Antibody Fv variants against a pathogenicity island protein

The target was a pathogenicity island protein, or possibly one domain of it. Its binding site lay mostly on strands, with some neighbouring loops, and mixed aromatic and aliphatic side chains with charged ones.

Target sequence: MQAVKEDYNLDEQAQRIGLITGISNEIYYCSISYLSTVYLEYIDNTWTAWRESYIPKLNKRTSYKVIATGSFELVLARLKNYLNYIKRSK

Starting Fv: VH: QVQLQQSGPRLVRPSQTLSLTCAISGDSISSGVYAWSWIRQSPSRGLEWLGRTKVAPVRLNDYAVSVKSRITVNPDTSRNQFTLQLNSVTPEDTALYYCARSKAAARRGPFDYWGQGTLVTVSS VL: QSALTQPASVSGSPGQSITISCTGTSSNIGGFDSVSWYQQHPDKAPKVLLYDVSKRASGVSSRFSGSKSGNTASLTISGLQAEDQADYHCSSFTDDYPYVFGGGTKLTVL

This is the structural model for those sequences.
Amino acid sequence: MQAVKEDYNLDEQAQRIGLITGISNEIYYCSISYLSTVYLEYIDNTWTAWRESYIPKLNKRTSYKVIATGSFELVLARLKNYLNYIKRSK
Amino acid sequence: QVQLQQSGPRLVRPSQTLSLTCAISGDSISSGVYAWSWIRQSPSRGLEWLGRTKVAPVRLNDYAVSVKSRITVNPDTSRNQFTLQLNSVTPEDTALYYCARSKAAARRGPFDYWGQGTLVTVSS
Amino acid sequence: QSALTQPASVSGSPGQSITISCTGTSSNIGGFDSVSWYQQHPDKAPKVLLYDVSKRASGVSSRFSGSKSGNTASLTISGLQAEDQADYHCSSFTDDYPYVFGGGTKLTVL
């Protein structure tokens, strides 16, 4: 009988999909290109995954795009799918 | 406890390079969560952000347009510190200089830790 | 010229409430929820009071509150105390550069 229980260690779960721990239980991140970073952050009692991109020549931030918001499990799953999609599109 | 400790000369002659160092304790300059800035304060301009460095996940530097041609901010991961170099200074660069930490994604969060400040006078 | 406009000075008596304004444009305060407020006592570094418009930094009294409407952010200090006498600075993220500051407001407690 397998009793599968999600790991309480959020750092390990984030690492399984390639995220680096920034602040344990609060912020995880990884680079998706030279100028683009994704974040998974606990904000206002919810988890948000977003992407930030920067274009040096324009002297401004180019994008701040929310990928998903919700529980850690939901957002982590959505972010995993997003990262896999990005890899396949390259 | 995060602390930012500044050092460097307090008197610089015009046309020379202003150099300051900010040593970080209680945190790592290699964190991908934070960026490390220099900010100065003068009576005529108030607080003025000069530039920042972010080491991870990808090294990026951002500089204010007003000083972009003269400024360099360099991280030193082995010493857990970062430096300001401002070339070709004039008396208008006389100011109280601070280093400070912020979130790497600058759309959010404050400068939450500041160095003690270094008053730099540019005079002959 | 500061990118954000603050009154040069404000005064109040102990126990009163005061409000310090910080006015920008749609390219900074109006376009982002990134306003921060810093308190600076003489000969000290600035210390963050509020961030993200209305969130208090750790250890900051609930007497400090923040809001914004359109292009104007406000810091309100209720129950004014002598120790609140300081300079107050606002900041915001901007479209064109990571950060801009206001010119600062000197608060005098009479």

All structures and outcomes here came from computation, and none was measured. Binder residues carry the prefix HC (heavy chain) or LC (light chain), and unprefixed residues belong to the target. Numbering runs sequentially along each chain rather than by an antibody scheme.

In the starting model, CDR-H1 lay against I23, I27 and Y29, CDR-H2 reached Y34 and T37, and CDR-H3 covered Y39, E41, W50 and Y64. Each candidate was made from the parent sequence, meaning the best design up to that point, and was compared with it.

1. HC G32F + HC R52E + HC A56V + HC R107M was far inferior by the score. In the parent sequence, the HC G32 backbone hydrogen-bonded to Y29, HC A56 grazed that tyrosine, HC R52 sat near the like-charged R61, and HC R107 rested against Y64. The candidate could not be placed reliably, so no single swap could be blamed.

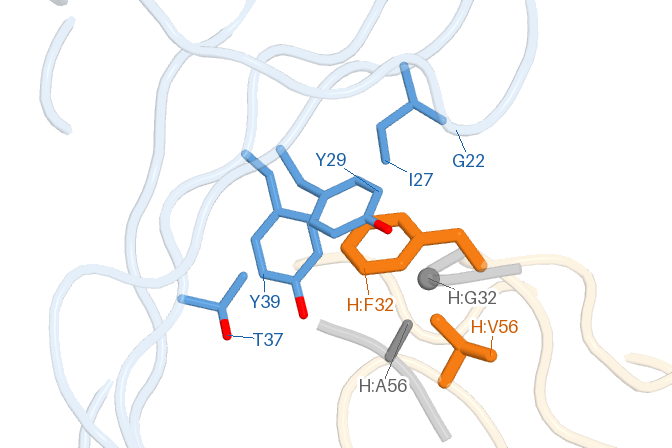
HC G32F and HC A56V near I27, Y29 and Y39, with old side chains gray, new ones orange and target residues blue. In every panel, a dashed line is a polar contact in that particular model; the text goes by what most predictions agree on, which may be fewer bonds.

2. HC V58R + HC R108W + LC K55H + LC D96Q scored as far inferior. The swaps removed the charges behind two salt bridges, HC R108 to E41 and LC K55 to D44, and put a charge where HC V58 had met Y34. LC D96 had only brushed N59. Lost charge pairing was a plausible cost, but there was no dependable pose to check.

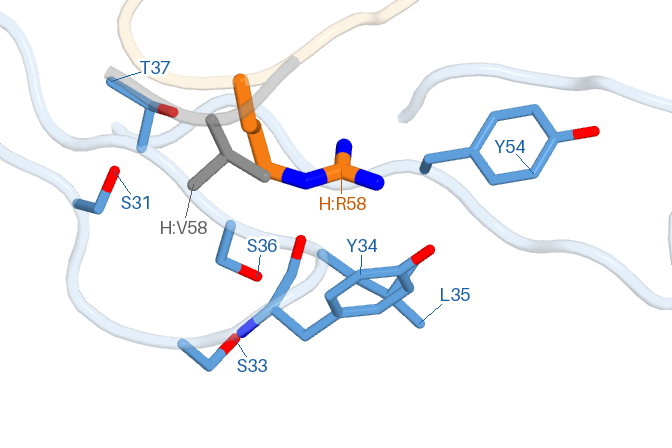
HC V58R beside Y34, L35 and S36.

3. By the score, HC A104S + HC A105G was inferior. HC A104 had made a backbone hydrogen bond to R61, and HC A105 had nestled against Y39 and W50. The new pose was uncertain, though a more polar, more flexible loop may have suited those rings less well.

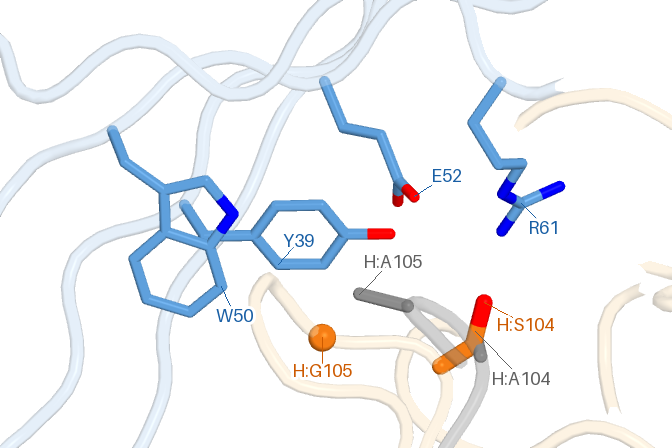
HC A104S and HC A105G laid onto the earlier pose, with Y39, W50, E52 and R61.

4. HC A35Y + HC V58I + LC F93E + LC T94G was superior by the score and became the parent sequence. The larger HC I58 kept Y34 and added L35 and S36, HC Y35 just reached E52, and neither LC position made steady contact. The pose shifted: HC K103 paired with E26 and HC A106 engaged E41 and W50, while HC R107 left Y64 and HC R108 left E41 and I43. The gain could not be assigned to one swap.

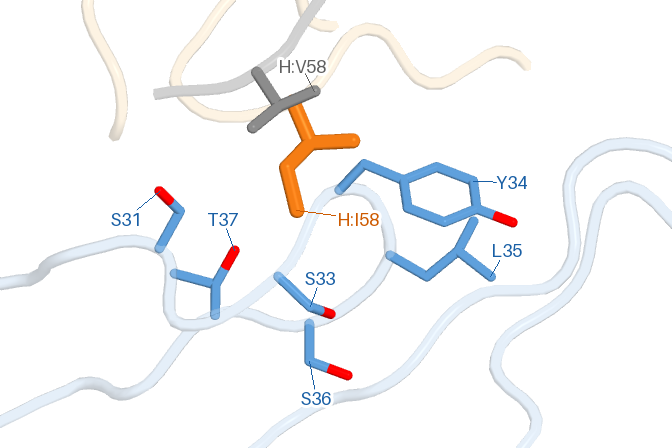
HC V58I with Y34, L35, S36 and T37.

5. HC G32E alone proved far inferior by the score. The glycine had lightly touched Y29 and Y39, and the candidate had no trustworthy pose. There was probably little room for a side chain beside these rings, particularly a charged one.

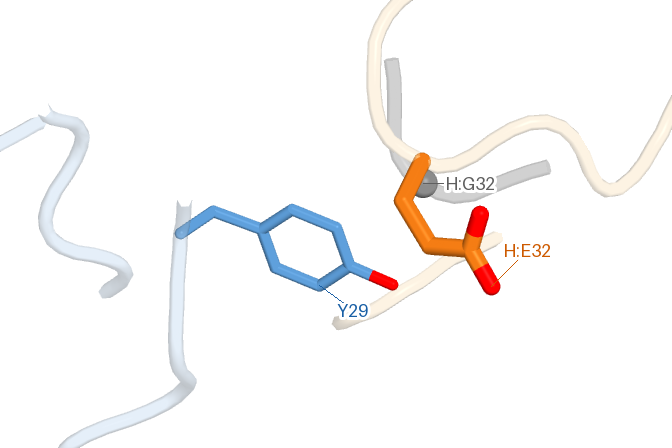
HC G32E next to Y29.

6. For HC P57A + HC N61R + HC R107Y + LC E93D, the score was far inferior. HC P57 had fitted against Y29, S31 and T37, and HC R107 had formed a salt bridge with D44. HC N61 had skimmed Y54, while LC E93 had no steady partner. Losing the proline ring or the charge pair may have mattered, but the new arrangement was unresolved.

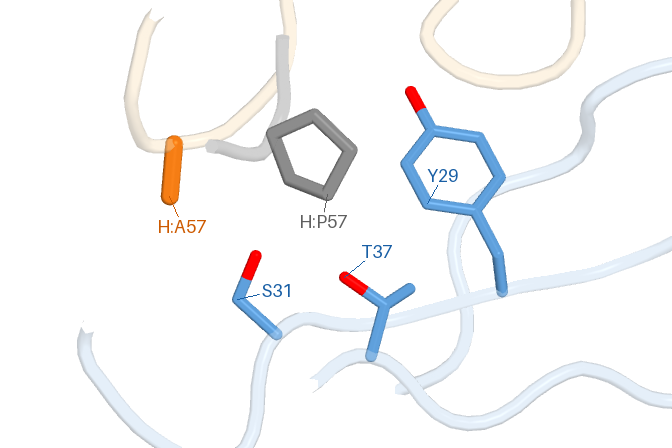
HC P57A with Y29, S31 and T37.

7. HC G32H + HC A106F + HC R108A + LC F32Y came out far inferior by the score. Previously, HC G32 had grazed Y29 and Y39, and HC A106 had touched W50 and Y64 while its backbone bonded to E41. HC R108 had lain near R61, and LC F32 had made no steady contact. Without a reliable pose, crowding at HC 32 was only a suspicion, and the swaps could not be judged separately.

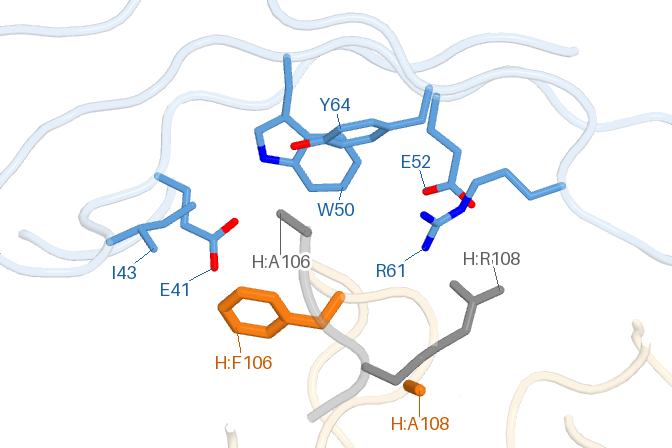
HC A106F and HC R108A laid onto the earlier pose, with E41, W50, R61 and Y64.

8. HC Y35T + HC N61F + HC K103F + HC A104Y ranked as inferior. In a shifted pose, HC T35 lost touch with E52, and HC F61 made a backbone hydrogen bond to N59. HC F103 lay against I23 and I27 in place of the salt bridge to E26, and HC Y104 met Y39 and hydrogen-bonded to E52 and Y54. The new contacts apparently did not make up for the lost charge pair or the added bulk.

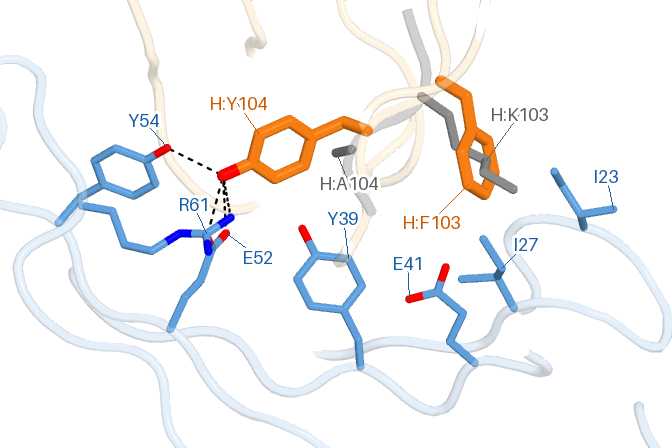
HC A104Y and HC K103F among I23, I27, Y39, E52 and Y54.

9. LC K55D was far inferior by the score. The lysine had formed a salt bridge with D44, and the candidate could not be positioned with confidence. Reversing the charge most likely turned attraction into repulsion.

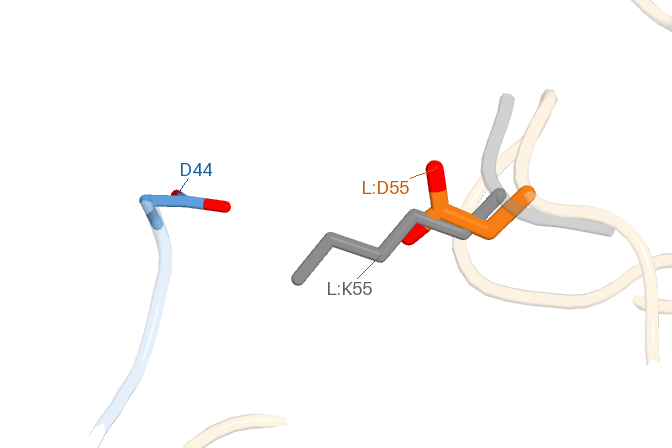
LC K55D opposite D44.

10. HC A104V gave a superior score and was carried forward. Alanine had scarcely reached I27 and Y39, whereas valine packed against Y39 and W50, and the neighbouring HC K103 gained contact with I23. A small branched hydrophobe seemed to fill the space beside the two rings.

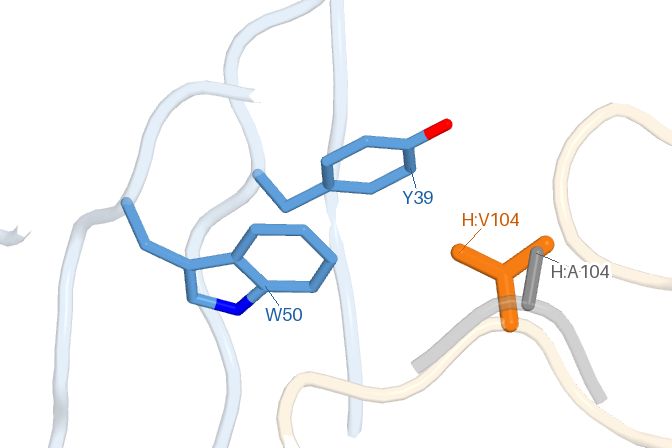
HC A104V with Y39 and W50.

11. With HC G32Y + HC Y34V, the candidate was far inferior by the score. HC Y32 lay on Y29 and made a backbone hydrogen bond to Y39, while HC V34 lost a faint contact with I23. Despite some added packing elsewhere, HC P57 came away from Y29, S31 and T37, suggesting that the new tyrosine displaced it.

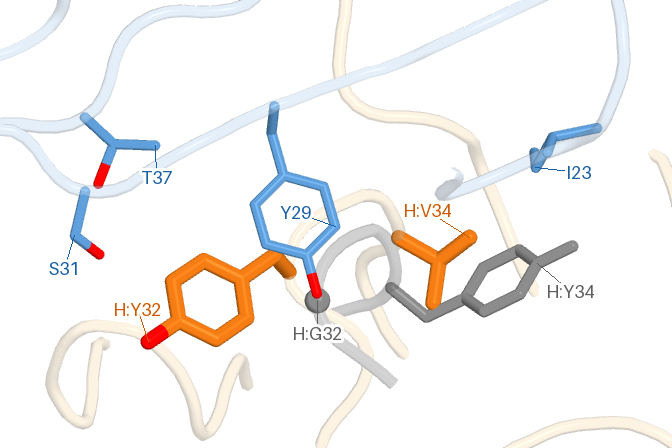
HC G32Y and HC Y34V near I23, Y29, S31 and T37.

12. HC P57W + HC L60Q scored as inferior. The tryptophan kept S31 but exchanged Y29 and T37 for S33 and Y34, and HC I58 lost S36 while gaining Y54. HC Q60 still touched Y54, as leucine had. The indole may have been too large for the proline's niche, or the polar amide a poorer partner for Y54.

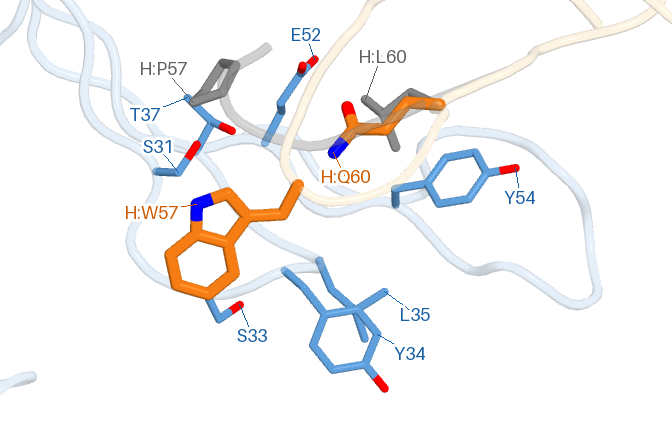
HC P57W and HC L60Q with S31, S33, Y34 and Y54, the old binder laid onto the new pose.

13. HC G32Y on its own was inferior by the score. The tyrosine packed against Y29, hydrogen-bonded to S31 and bonded through its backbone to Y39, but the pose moved and HC P57 again left Y29, S31 and T37. This tied the displacement to HC G32Y and suggested that HC Y34V had added to the larger drop in candidate 11.

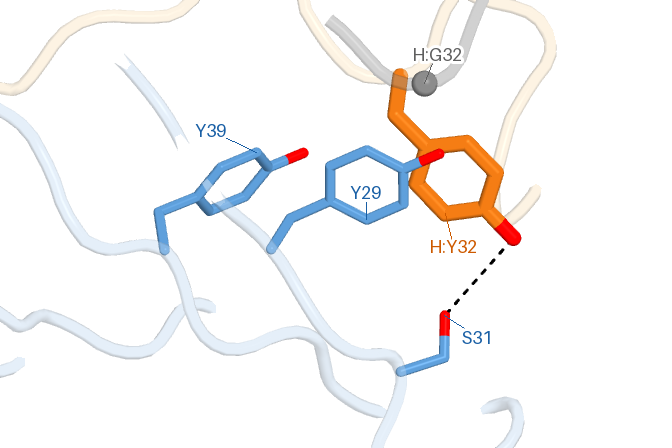
HC G32Y beside Y29, S31 and Y39.

14. By the score, HC V104Y was far inferior. Tyrosine retained Y39 and W50 and added packing and a hydrogen bond with E52, while HC P57 lost S31. These contacts did not explain so large a fall, although the ring may have been too bulky for the space.

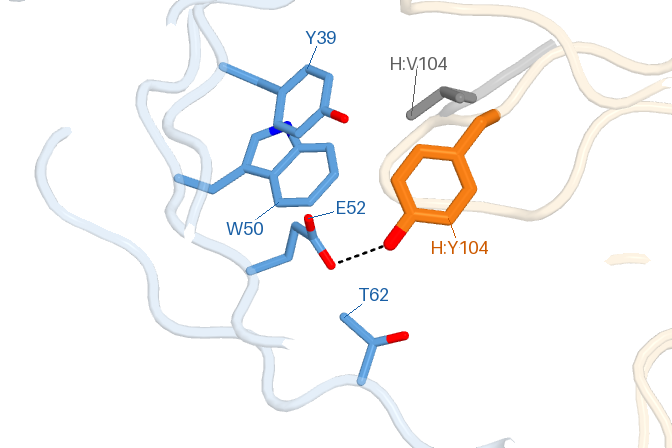
HC V104Y among Y39, W50, E52 and T62.

15. HC L60I + HC A106F was superior by the score, and both swaps entered the parent sequence. HC I60 kept Y54 and added T62. HC F106 preserved the backbone bond to E41 and the packing against W50 and Y64, and extended to V66. Elsewhere, HC Y35 and HC K54 gained polar contacts with E52, and HC R52 with T62. Fuller hydrophobic coverage probably helped, though neither swap was tested alone.

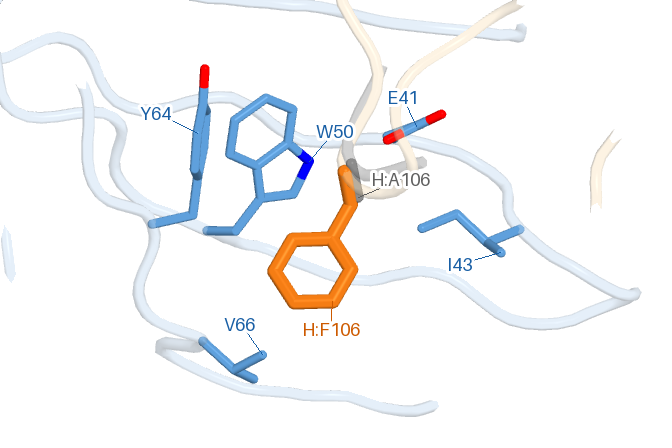
HC A106F with E41, W50, Y64 and V66.

16. HC V33W + HC F106W returned a far inferior score. HC W33 reached only what valine had already touched: G22, I23, I27 and Y29. HC W106 held W50 and V66 but lost Y64 and the backbone bond to E41, and HC N61 lost its backbone bond to Y54. One or both indoles were probably oversized.

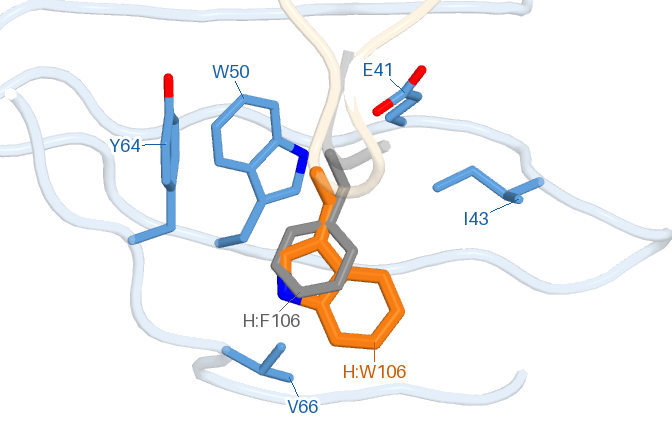
HC F106W near E41, W50, Y64 and V66.

17. HC N61V + HC R108I ranked as superior and was kept. HC V61 retained the backbone hydrogen bond to Y54 and added one to R61, while HC I108 lay against Y64 as arginine had. The HC G32 backbone gained bonds to Y29 and Y39, and LC D96 settled against N59. The beta-branched residues may have steadied the backbone, but their separate effects were unknown.

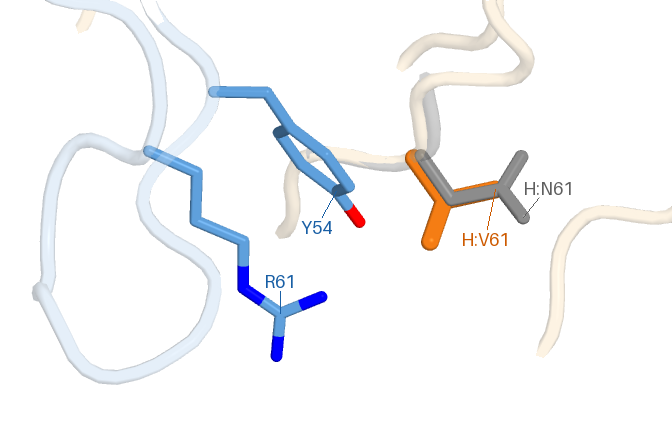
HC N61V with Y54 and R61.

18. HC F106Y + LC D95Y was about level by the score, so the parent sequence stood. HC Y106 reproduced the phenylalanine's contacts with E41, W50, Y64 and V66, and LC Y95 only brushed K60, as aspartate had. Neither swap found a new partner.

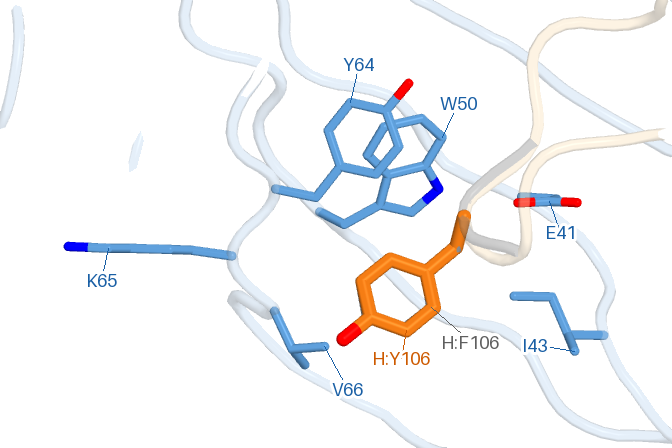
HC F106Y among E41, W50, Y64 and V66.

Candidate 17 was the best overall and far superior to the start by the score. It carried HC A35Y + HC V58I + HC L60I + HC N61V + HC A104V + HC A106F + HC R108I + LC F93E + LC T94G, and its interface was predicted with confidence.

Final Fv: VH: QVQLQQSGPRLVRPSQTLSLTCAISGDSISSGVYYWSWIRQSPSRGLEWLGRTKVAPIRIVDYAVSVKSRITVNPDTSRNQFTLQLNSVTPEDTALYYCARSKVAFRIGPFDYWGQGTLVTVSS VL: QSALTQPASVSGSPGQSITISCTGTSSNIGGFDSVSWYQQHPDKAPKVLLYDVSKRASGVSSRFSGSKSGNTASLTISGLQAEDQADYHCSSEGDDYPYVFGGGTKLTVL

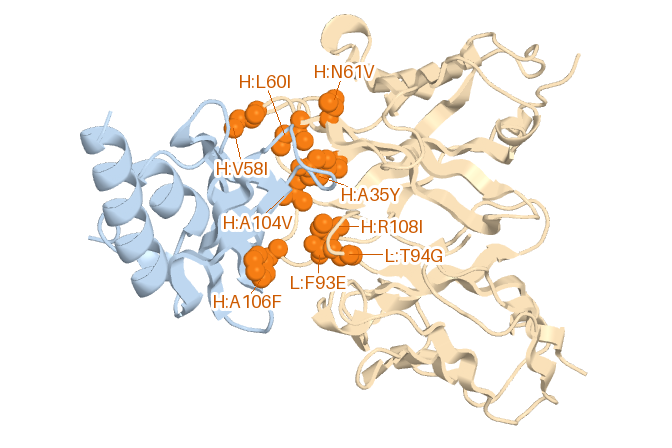
The whole final complex, with the target pale blue, the binder pale orange and side chains that differ from the start as orange spheres.

The predictions favored closely sized hydrophobic side chains over this target's aromatic strands. In CDR-H3, that meant valine at HC 104 against Y39 and W50, phenylalanine or perhaps tyrosine at HC 106 across W50, Y64 and V66, and isoleucine at HC 108 on Y64. HC V33 covered I23, I27 and Y29, HC P57 fitted against Y29, S31 and T37, and isoleucines at HC 58 and HC 60 met the Y34 loop and Y54.

The favored polar contacts included backbone hydrogen bonds from HC G32, HC V61 and HC F106. Positive side chains faced the target's acids, with HC K103 at E26, HC K54 at E52, and HC R107 and LC K55 at D44, while LC E93 paired with K60.

The clearest things to avoid, by prediction, were replacing glycine at HC 32, tyrosine at HC 104 and a negative charge at LC 55. Tryptophan at HC 33, HC 57 or HC 106 also fared poorly, though only in combined swaps. Extra contacts tended to pay when HC P57 and the backbone bonds stayed in place.